The starting design is an antibody Fv modelled against the chemotaxis protein CheW from an unclassified Synechococcales cyanobacterium. All structures here are computer models, and the binding effects are predicted from them rather than measured.

Target: MAQTPIVESEYLSQLTDIDATLQGERYLGCHLVPNLTVALSVQKITEVLTIPTAAVTPIPRMSPWVMGVYNWRGEVLWVVDLGHLLGLTPWYQQTTSASFHNMLIARTEDATSSTKMGQKMIGLAVGQVQDIETLDPKTKQPASKSIASPELAPFLRGYWLRESGDLLACLDVDAVFSMIAK

Starting design: VH: QVQLQESGPGLVKPSETLSLTCTVSGGSLEDHLLSWIRQPPGKGLEWIGYIFNENLTKYNPSLKSRVTISVDTAKNQFSLNLNSVTAADTAVYYCARKRANLINPNSPENRLHVWGQGTPVTVSS VL: DIVMTQSPLSLPVTPGEPASMSCRSSQSLLNSYGNNDLDWYLQKPGQSPQLLIYLASNRFSGVSDRFSGSGSGTNFTLKISRVEAEDVGVYYCMQGLTLPFTFGPGTKVDIK

The two are predicted to dock like this:
């Protein structure tokens, strides 16, 4: 008996929908300071947490952007102020003191990007966390000298132009790990 | 200081293509949304579209099938082509620009604050 | 598309007195930075539009402090504390949050 064309057409339509999703990769948006949003590849993020400020134990004689350590699942996790690391306003100098931090547990697979603390995972304190977006890497624009400050540009893989004309910066997580390893 | 100036024919016949050019002086085209806006006689403003960095275009859906915006970096110009015009396309056409910025997204530079003088276009037989 | 409306459409004014006009959007204009993406323009007779207020409440450079903007979400107000003869023209609000960018129909300010 001949197969029904309608059933095959629906199956092919479902495959086409799968192909459309393969043209995008998933990114998590977050503020570093109130006026700057960056996107991180979801593949570089292990977990997103909201933690009390008191849960981060300060460690003396560290770089100013090191907030301290946090007990994550029984293990010691170093926590850094990502915006401060990138040359932006430290969390404690922003308009309100935070009782809580949003923290991205970032990871690297690049051995040359390992921190000098010997870890391949680190806690990145950030501002407001936004929804996951699907973004096409092929539409990403290369960084230009007029778009980002000299301090921020080395940590970007480029940017996307949102419909409104807002720019969404693509953070280079491995470059962040390399900066920390110094 | 940046200045924008529209140029092109003031009269276009129905069904033909309206072609306008905006010349930018005193500034770069790079990292700006280079925009066209129109205003029919006695009516409000309508955003037509923009081009960003030579390759990213966005158009008003009401005009998308008929409109093309392009850049000529050698002349520091950007252009509007509107195909198959009718009397409804009679308007004053403005070019304008706004900057894109990562660090200062709320800067006044990121608003449409630089406009051309406008060029009237009549579509008539 | 975000529909923008303005009230009143015609606003006769007396020099020296205050004036107020409103703009409404069909959906919230709050952007991901916590600002309302609503700009106000003045188009004087025979001229191109000029920016007055950006992001709902910020006065553009060179604009008289007689102008102030306020509001959030879907409701916005432009105020002139003391109207002067050079304030005559059509005042447009524009949303820049989503494409297509859309303008209100305008409030025409004339001297009584």

HC and LC mark the binder's heavy and light chains, each numbered sequentially, and residues with neither label belong to CheW. HC Leu33, HC Tyr50, HC Phe52 and HC Leu56 gather around the target's Leu161. From CDR-H3, HC Ala100 rests on Leu167, while HC Leu102 lies against Ile147, Ala148, Leu167 and Ala169. Around this hydrophobic centre, HC Asp31 hydrogen-bonds to Ser144 and Ser146, and the light chain meets Asn35, Glu163 and Ser164. Each variant is built on and compared with the reference, the best design so far.

## Variant 1

HC p.Lys58Arg/p.Asn101Ser is predicted to bind more tightly and becomes the reference. HC Arg58 grazes Leu161, where the lysine has no stable contact, and HC Ser101 brushes Ile147 as well as Leu167. Such faint contacts do not explain the gain.

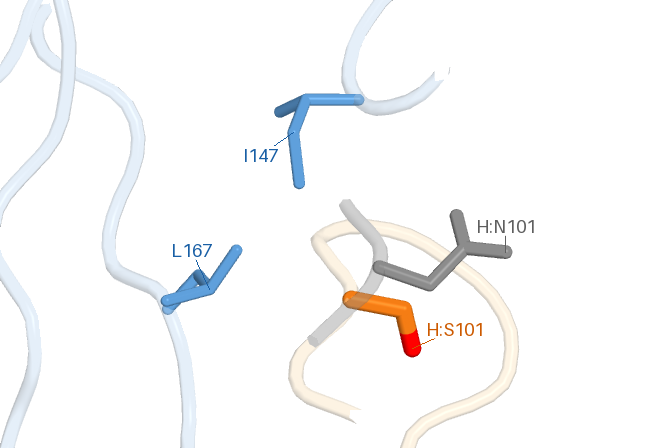
HC p.Asn101Ser, with the old side chain gray, the new one orange, and target Ile147 and Leu167 blue. Throughout, dashed lines are the polar contacts of just the one model drawn; a bond that most other predictions lack is treated as absent in the text.

## Variant 2

With HC p.Arg58Ile/p.Leu102Phe, predicted affinity falls sharply. The variant has no reliable pose, so its contacts cannot be read. In the reference, HC Leu102 fits against Ile147, Leu167 and Ala169, and a rigid ring may suit that patch less well.

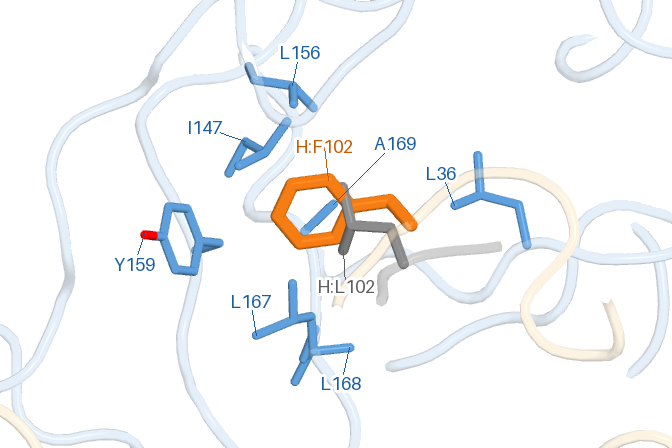
HC p.Leu102Phe among target residues including Ile147, Leu167 and Ala169.

## Variant 3

HC p.Arg99Asn/p.His113Arg is predicted to bind more weakly. HC position 99 loses a glancing contact with Ser146, and HC position 113 has no stable target contact before or after. The cause may be indirect, perhaps a change in CDR-H3 shape.

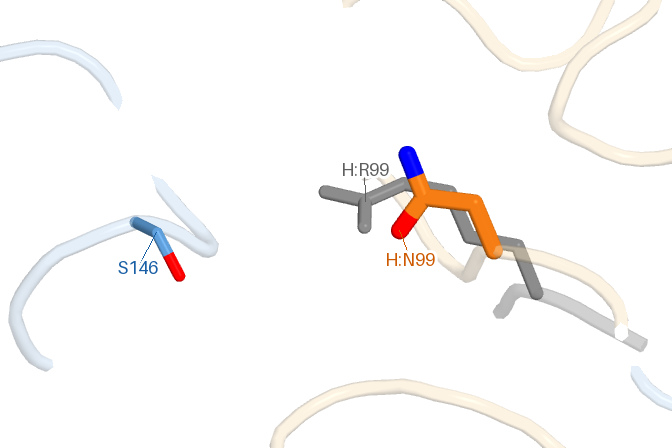
HC p.Arg99Asn beside target Ser146.

## Variant 4

HC p.Ile103His/LC p.Leu97His leaves predicted affinity about level, and the reference stands. HC His103 trades light contacts with Asn35 and Leu36 for a hydrogen bond to Ser149 and packing against Ser149 and Leu152. LC position 97 skims Ser164 either way. The new bond may only repay the cost of removing water from the polar groups.

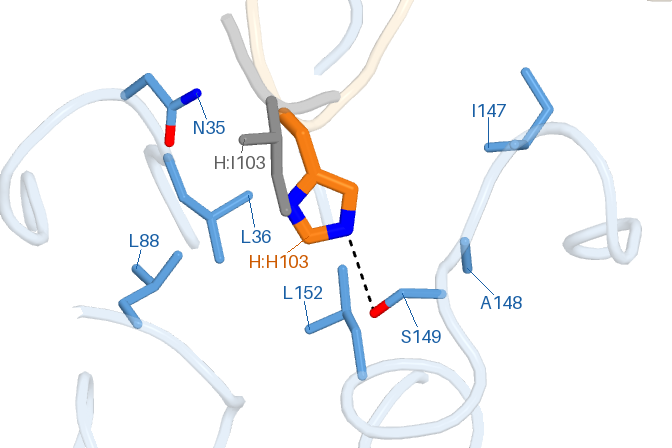
HC p.Ile103His with target Asn35, Leu36, Ser149 and Leu152.

## Variant 5

Predicted affinity falls with LC p.Tyr33Lys/p.Gly96Tyr. LC Tyr33 lies against the target's His31 in the reference, whereas the lysine only grazes Asn35 and Thr37. LC Tyr96 adds bulk but still just skims Ser164. Lost aromatic packing or lost glycine flexibility could outweigh a new contact between HC Leu102 and Tyr159.

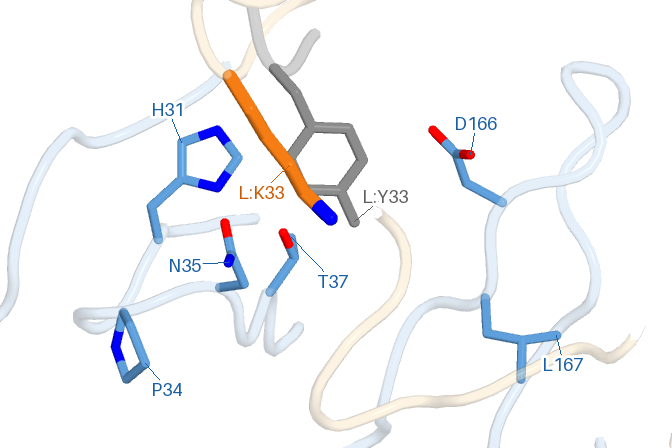
LC p.Tyr33Lys near target His31, Asn35 and Thr37.

## Variant 6

HC p.Tyr50Gln/p.Leu102Phe is predicted to bind far more weakly. HC Phe102 keeps the leucine's partners and adds Tyr159 and Leu168, but HC Gln50 hardly reaches Leu161, and HC Phe52 also loses its packing there. Uncovering Leu161 is a plausible cost. Both variants carrying HC Phe102 fare badly, so that ring is also suspect despite its extra contacts.

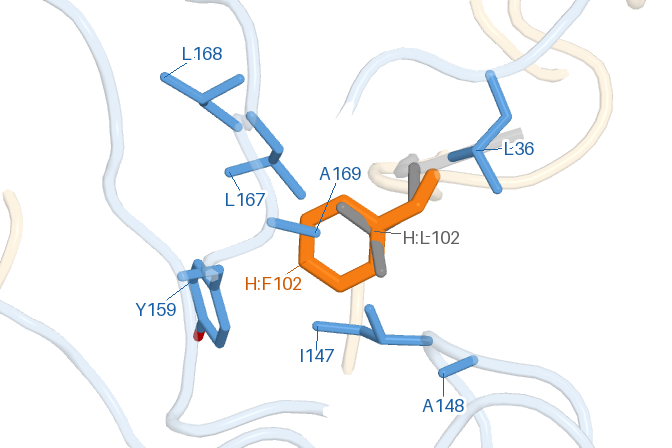
HC p.Leu102Phe with target Ile147, Tyr159, Leu167, Leu168 and Ala169.

## Variant 7

For HC p.Phe52Thr/p.Pro105Asn, predicted affinity falls steeply. No dependable pose emerges. In the reference, HC Phe52 covers Tyr159 and Leu161, and HC Pro105 rests on Asn35. Threonine offers much less hydrophobic surface, and removing proline may loosen CDR-H3, so either replacement could be responsible.

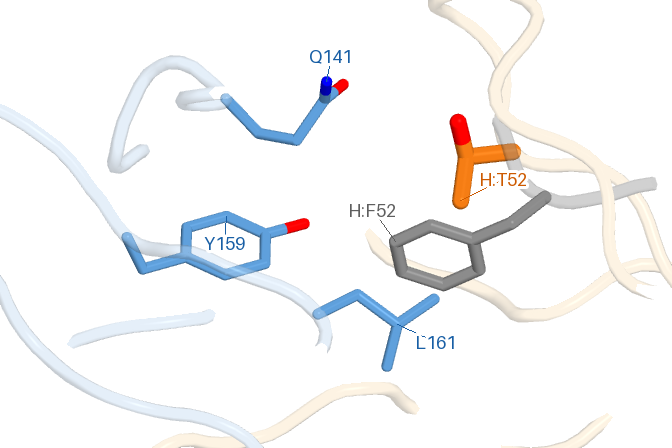
HC p.Phe52Thr beside target Gln141, Tyr159 and Leu161.

## Variant 8

HC p.Ala100Val/LC p.Tyr33Asp is predicted to bind about as tightly as the reference and is not kept. HC Val100 reaches Leu161 in addition to Leu167. LC Asp33 replaces ring packing on the target's His31 with hydrogen bonds to His31 and Gln130, and HC Asn104 settles against Asn35. These gains may roughly offset the missing ring.

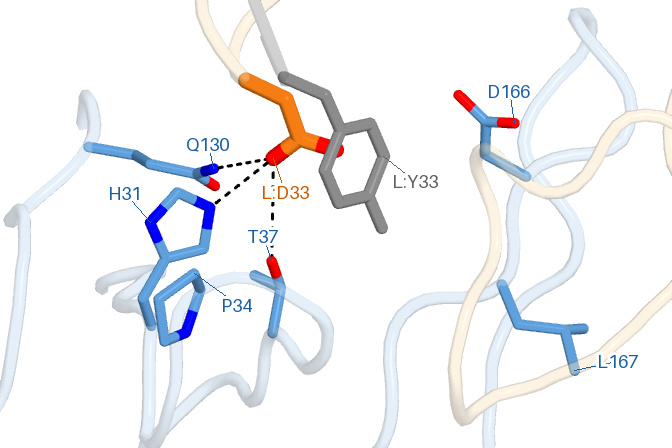
LC p.Tyr33Asp with target residues including His31 and Gln130.

## Variant 9

Predicted affinity holds steady with HC p.Ala100Ser/LC p.Phe101Trp, so the reference stays. HC Ser100 remains on Leu167 and adds a hydrogen bond to the Gly165 backbone, while HC Asn55 gains one to Gln141. LC Trp101 only brushes Glu163 and Ser164, and losing the phenylalanine's firmer contact with Ser164 may cancel those additions.

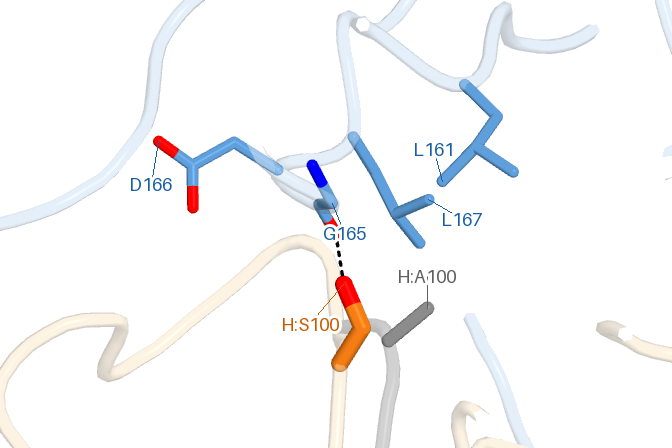
HC p.Ala100Ser near target Leu161, Gly165, Asp166 and Leu167.

## Variant 10

HC p.Glu30Leu/p.Tyr50Glu makes little difference to predicted affinity and is set aside. HC position 30 shifts a faint contact from Ser144 to Ser146. HC Glu50 gives up the tyrosine's packing on Leu161, but HC Arg58 now lies against that leucine and bonds to the Arg162 backbone, and HC Phe52 reaches Gln141. Neighbours apparently can compensate for the tyrosine.

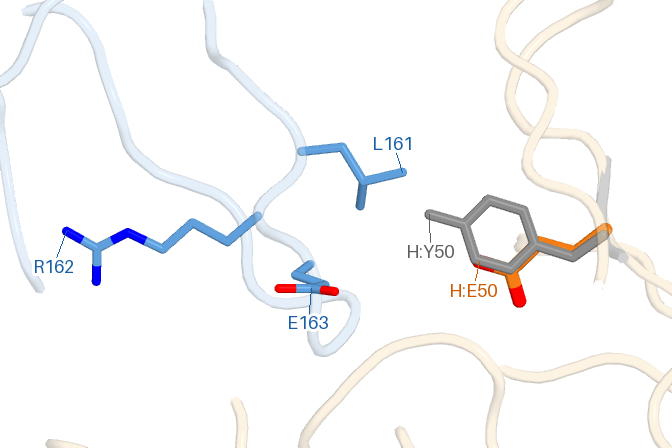
HC p.Tyr50Glu with target Leu161, Arg162 and Glu163.

## Variant 11

HC p.Ala100Phe/p.Ile103His is predicted to bind much more weakly. Its pose is too uncertain to interpret. Since HC His103 is tolerated in variant 4, the likelier problem is fitting a large ring where HC Ala100 meets Leu167.

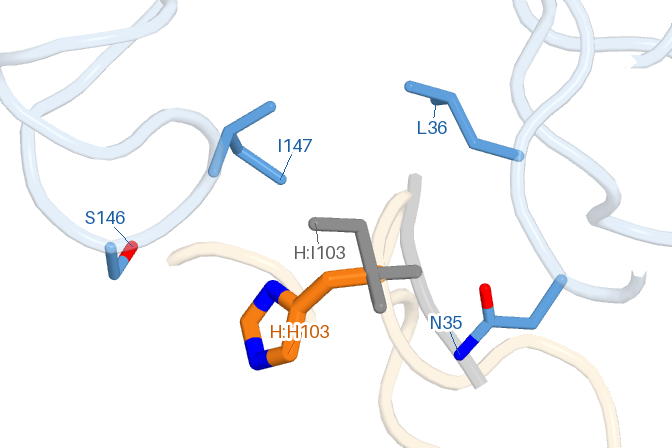
HC p.Ile103His laid onto the reference pose, with target Asn35, Leu36, Ser146 and Ile147.

## Variant 12

With LC p.Ser32His/p.Phe101Trp, predicted affinity rises, and both replacements enter the reference. LC His32 packs against Arg162 and hydrogen-bonds to it, while the backbone bond at this position moves from the target's His31 to Gln130. LC Trp101 exchanges packing on Ser164 for a bond to the Glu163 backbone, which a phenylalanine ring cannot donate. LC Tyr33 also gains contact with Thr37. The tryptophan brings no net gain in variant 9, so the histidine or the combination may matter.

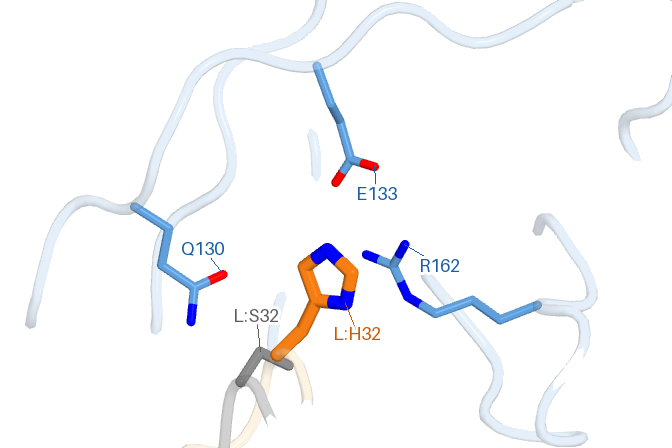
LC p.Ser32His beside target Gln130, Glu133 and Arg162.

## Variant 13

HC p.Ala100Gln/LC p.His32Ser is predicted to bind more weakly. The restored LC Ser32 holds neither Arg162 nor Gln130. HC Gln100 stays on Leu167 and bonds to the Gly165 backbone, and HC Arg58 gains a salt bridge to Glu163. However, HC Leu33 leaves Leu161 and Gly165, and HC Lys98 loses its bond to the Ser164 backbone. Both the missing histidine and crowding by glutamine may contribute.

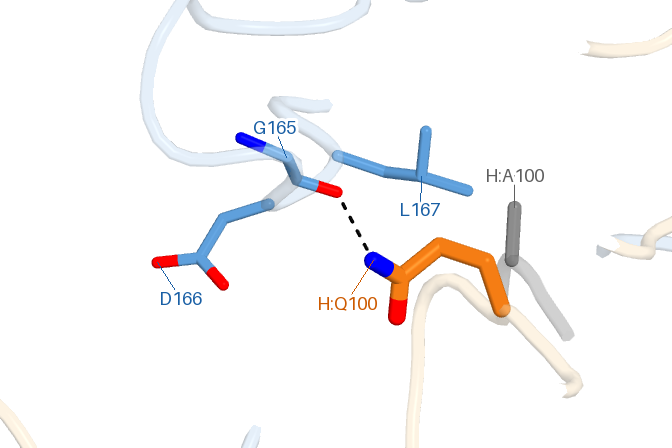
HC p.Ala100Gln with target Gly165, Asp166 and Leu167.

## Variant 14

Predicted affinity rises with HC p.Asn53Gln/LC p.Leu99Val, which becomes the reference. The longer HC Gln53 grazes Ser144, Ser146 and Ile147 as well as Tyr159, and LC Val99 keeps the leucine's contacts with Glu163. The benefit may come from resettling nearby: HC Tyr50 bonds to the Arg162 backbone, HC Phe52 reaches Leu167, and HC Arg58 lies against Glu163. In exchange, HC Asp31 releases Ser146 and Ile147, and HC Leu33 leaves Leu161.

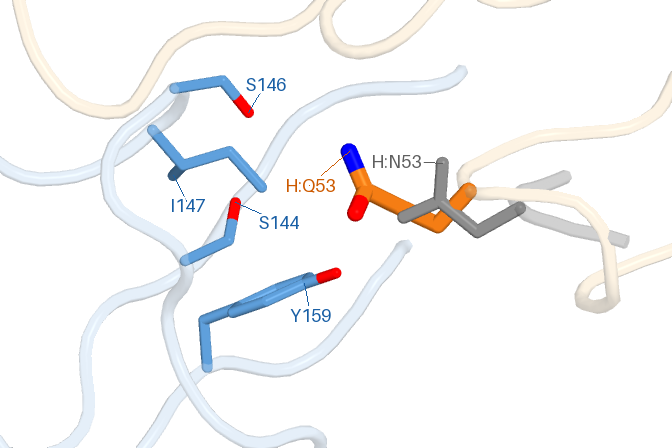
HC p.Asn53Gln near target Ser144, Ser146, Ile147 and Tyr159.

## Variant 15

HC p.Asn104Thr/LC p.Gly96His leaves predicted affinity essentially unchanged and is not adopted. HC Asn104 holds Asn35 through packing and hydrogen bonds, whereas threonine only brushes it. LC position 96 still skims Ser164. HC Leu102 gains Ala148, while HC Lys98 and LC Tyr33 lose bonds to the target backbone. The contacts do not explain why these losses cost so little.

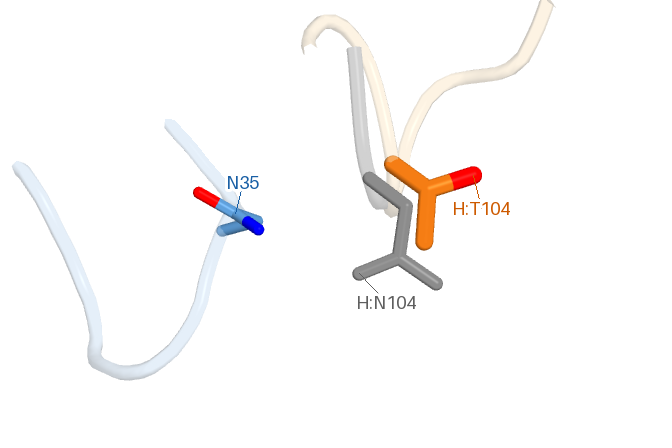
HC p.Asn104Thr beside target Asn35.

## Variant 16

HC p.Ala100Leu/LC p.Asn31Asp is predicted to bind far more weakly. HC Leu100 still meets Leu167, but HC Leu33 leaves Gly165 and HC Tyr50 loses its bonds to the Arg162 and Glu163 backbone. HC Asp31 regains Ser146 and Ile147, and HC Gln53 bonds to Tyr159, suggesting that the bulkier leucine shifts the binder. LC Asp31 loses the asparagine's slight contact with Asp166, possibly through charge repulsion.

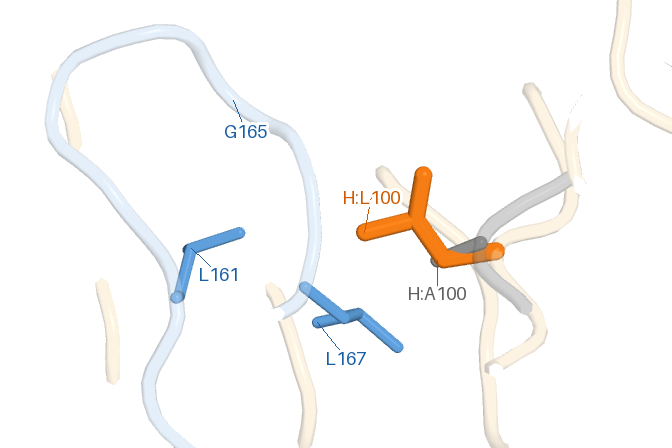
HC p.Ala100Leu with target Leu161, Gly165 and Leu167.

## The resulting design

Variant 14 is the best overall, with a confidently modelled interface, and is predicted to bind far more tightly than the start. It carries HC p.Asn53Gln/p.Lys58Arg/p.Asn101Ser and LC p.Ser32His/p.Leu99Val/p.Phe101Trp.

Final design: VH: QVQLQESGPGLVKPSETLSLTCTVSGGSLEDHLLSWIRQPPGKGLEWIGYIFQENLTRYNPSLKSRVTISVDTAKNQFSLNLNSVTAADTAVYYCARKRASLINPNSPENRLHVWGQGTPVTVSS VL: DIVMTQSPLSLPVTPGEPASMSCRSSQSLLNHYGNNDLDWYLQKPGQSPQLLIYLASNRFSGVSDRFSGSGSGTNFTLKISRVEAEDVGVYYCMQGLTVPWTFGPGTKVDIK

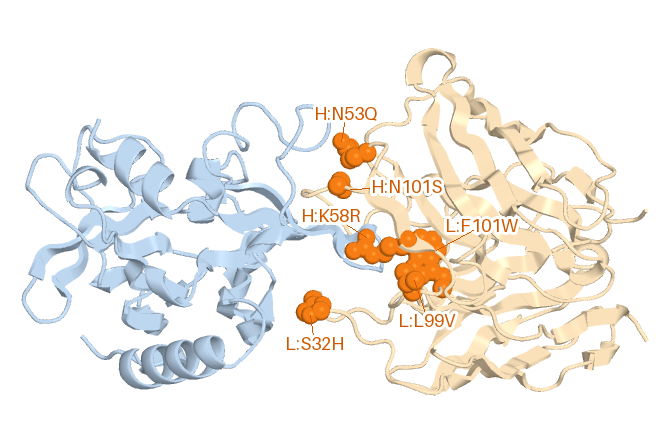
The final complex, with CheW pale blue, the binder pale orange, and side chains that differ from the start as orange spheres.

## What CheW wants from a binder

The predictions favor hydrophobic cover over Ile147, Tyr159, Leu161, Leu167 and Ala169, supplied by an aromatic HC Phe52, an aliphatic HC Leu102 and a small residue at HC position 100. Alanine, serine and valine all appear acceptable there.

At the rim, they favor side chains that combine packing with hydrogen bonds along Leu161 to Ser164, as HC Arg58, LC His32 and LC Trp101 do. HC Tyr50 also bonds to this stretch but seems replaceable when neighbours compensate. The contacts made by HC positions 103 and 104 likewise appear forgiving.

Because the replacements come in pairs, individual effects remain inferences. With that limit, the predictions disfavor phenylalanine at HC position 102, and glutamine, leucine or phenylalanine at HC position 100. They also argue against shrinking HC Phe52 or placing lysine at LC position 33, where tyrosine or aspartate is tolerated.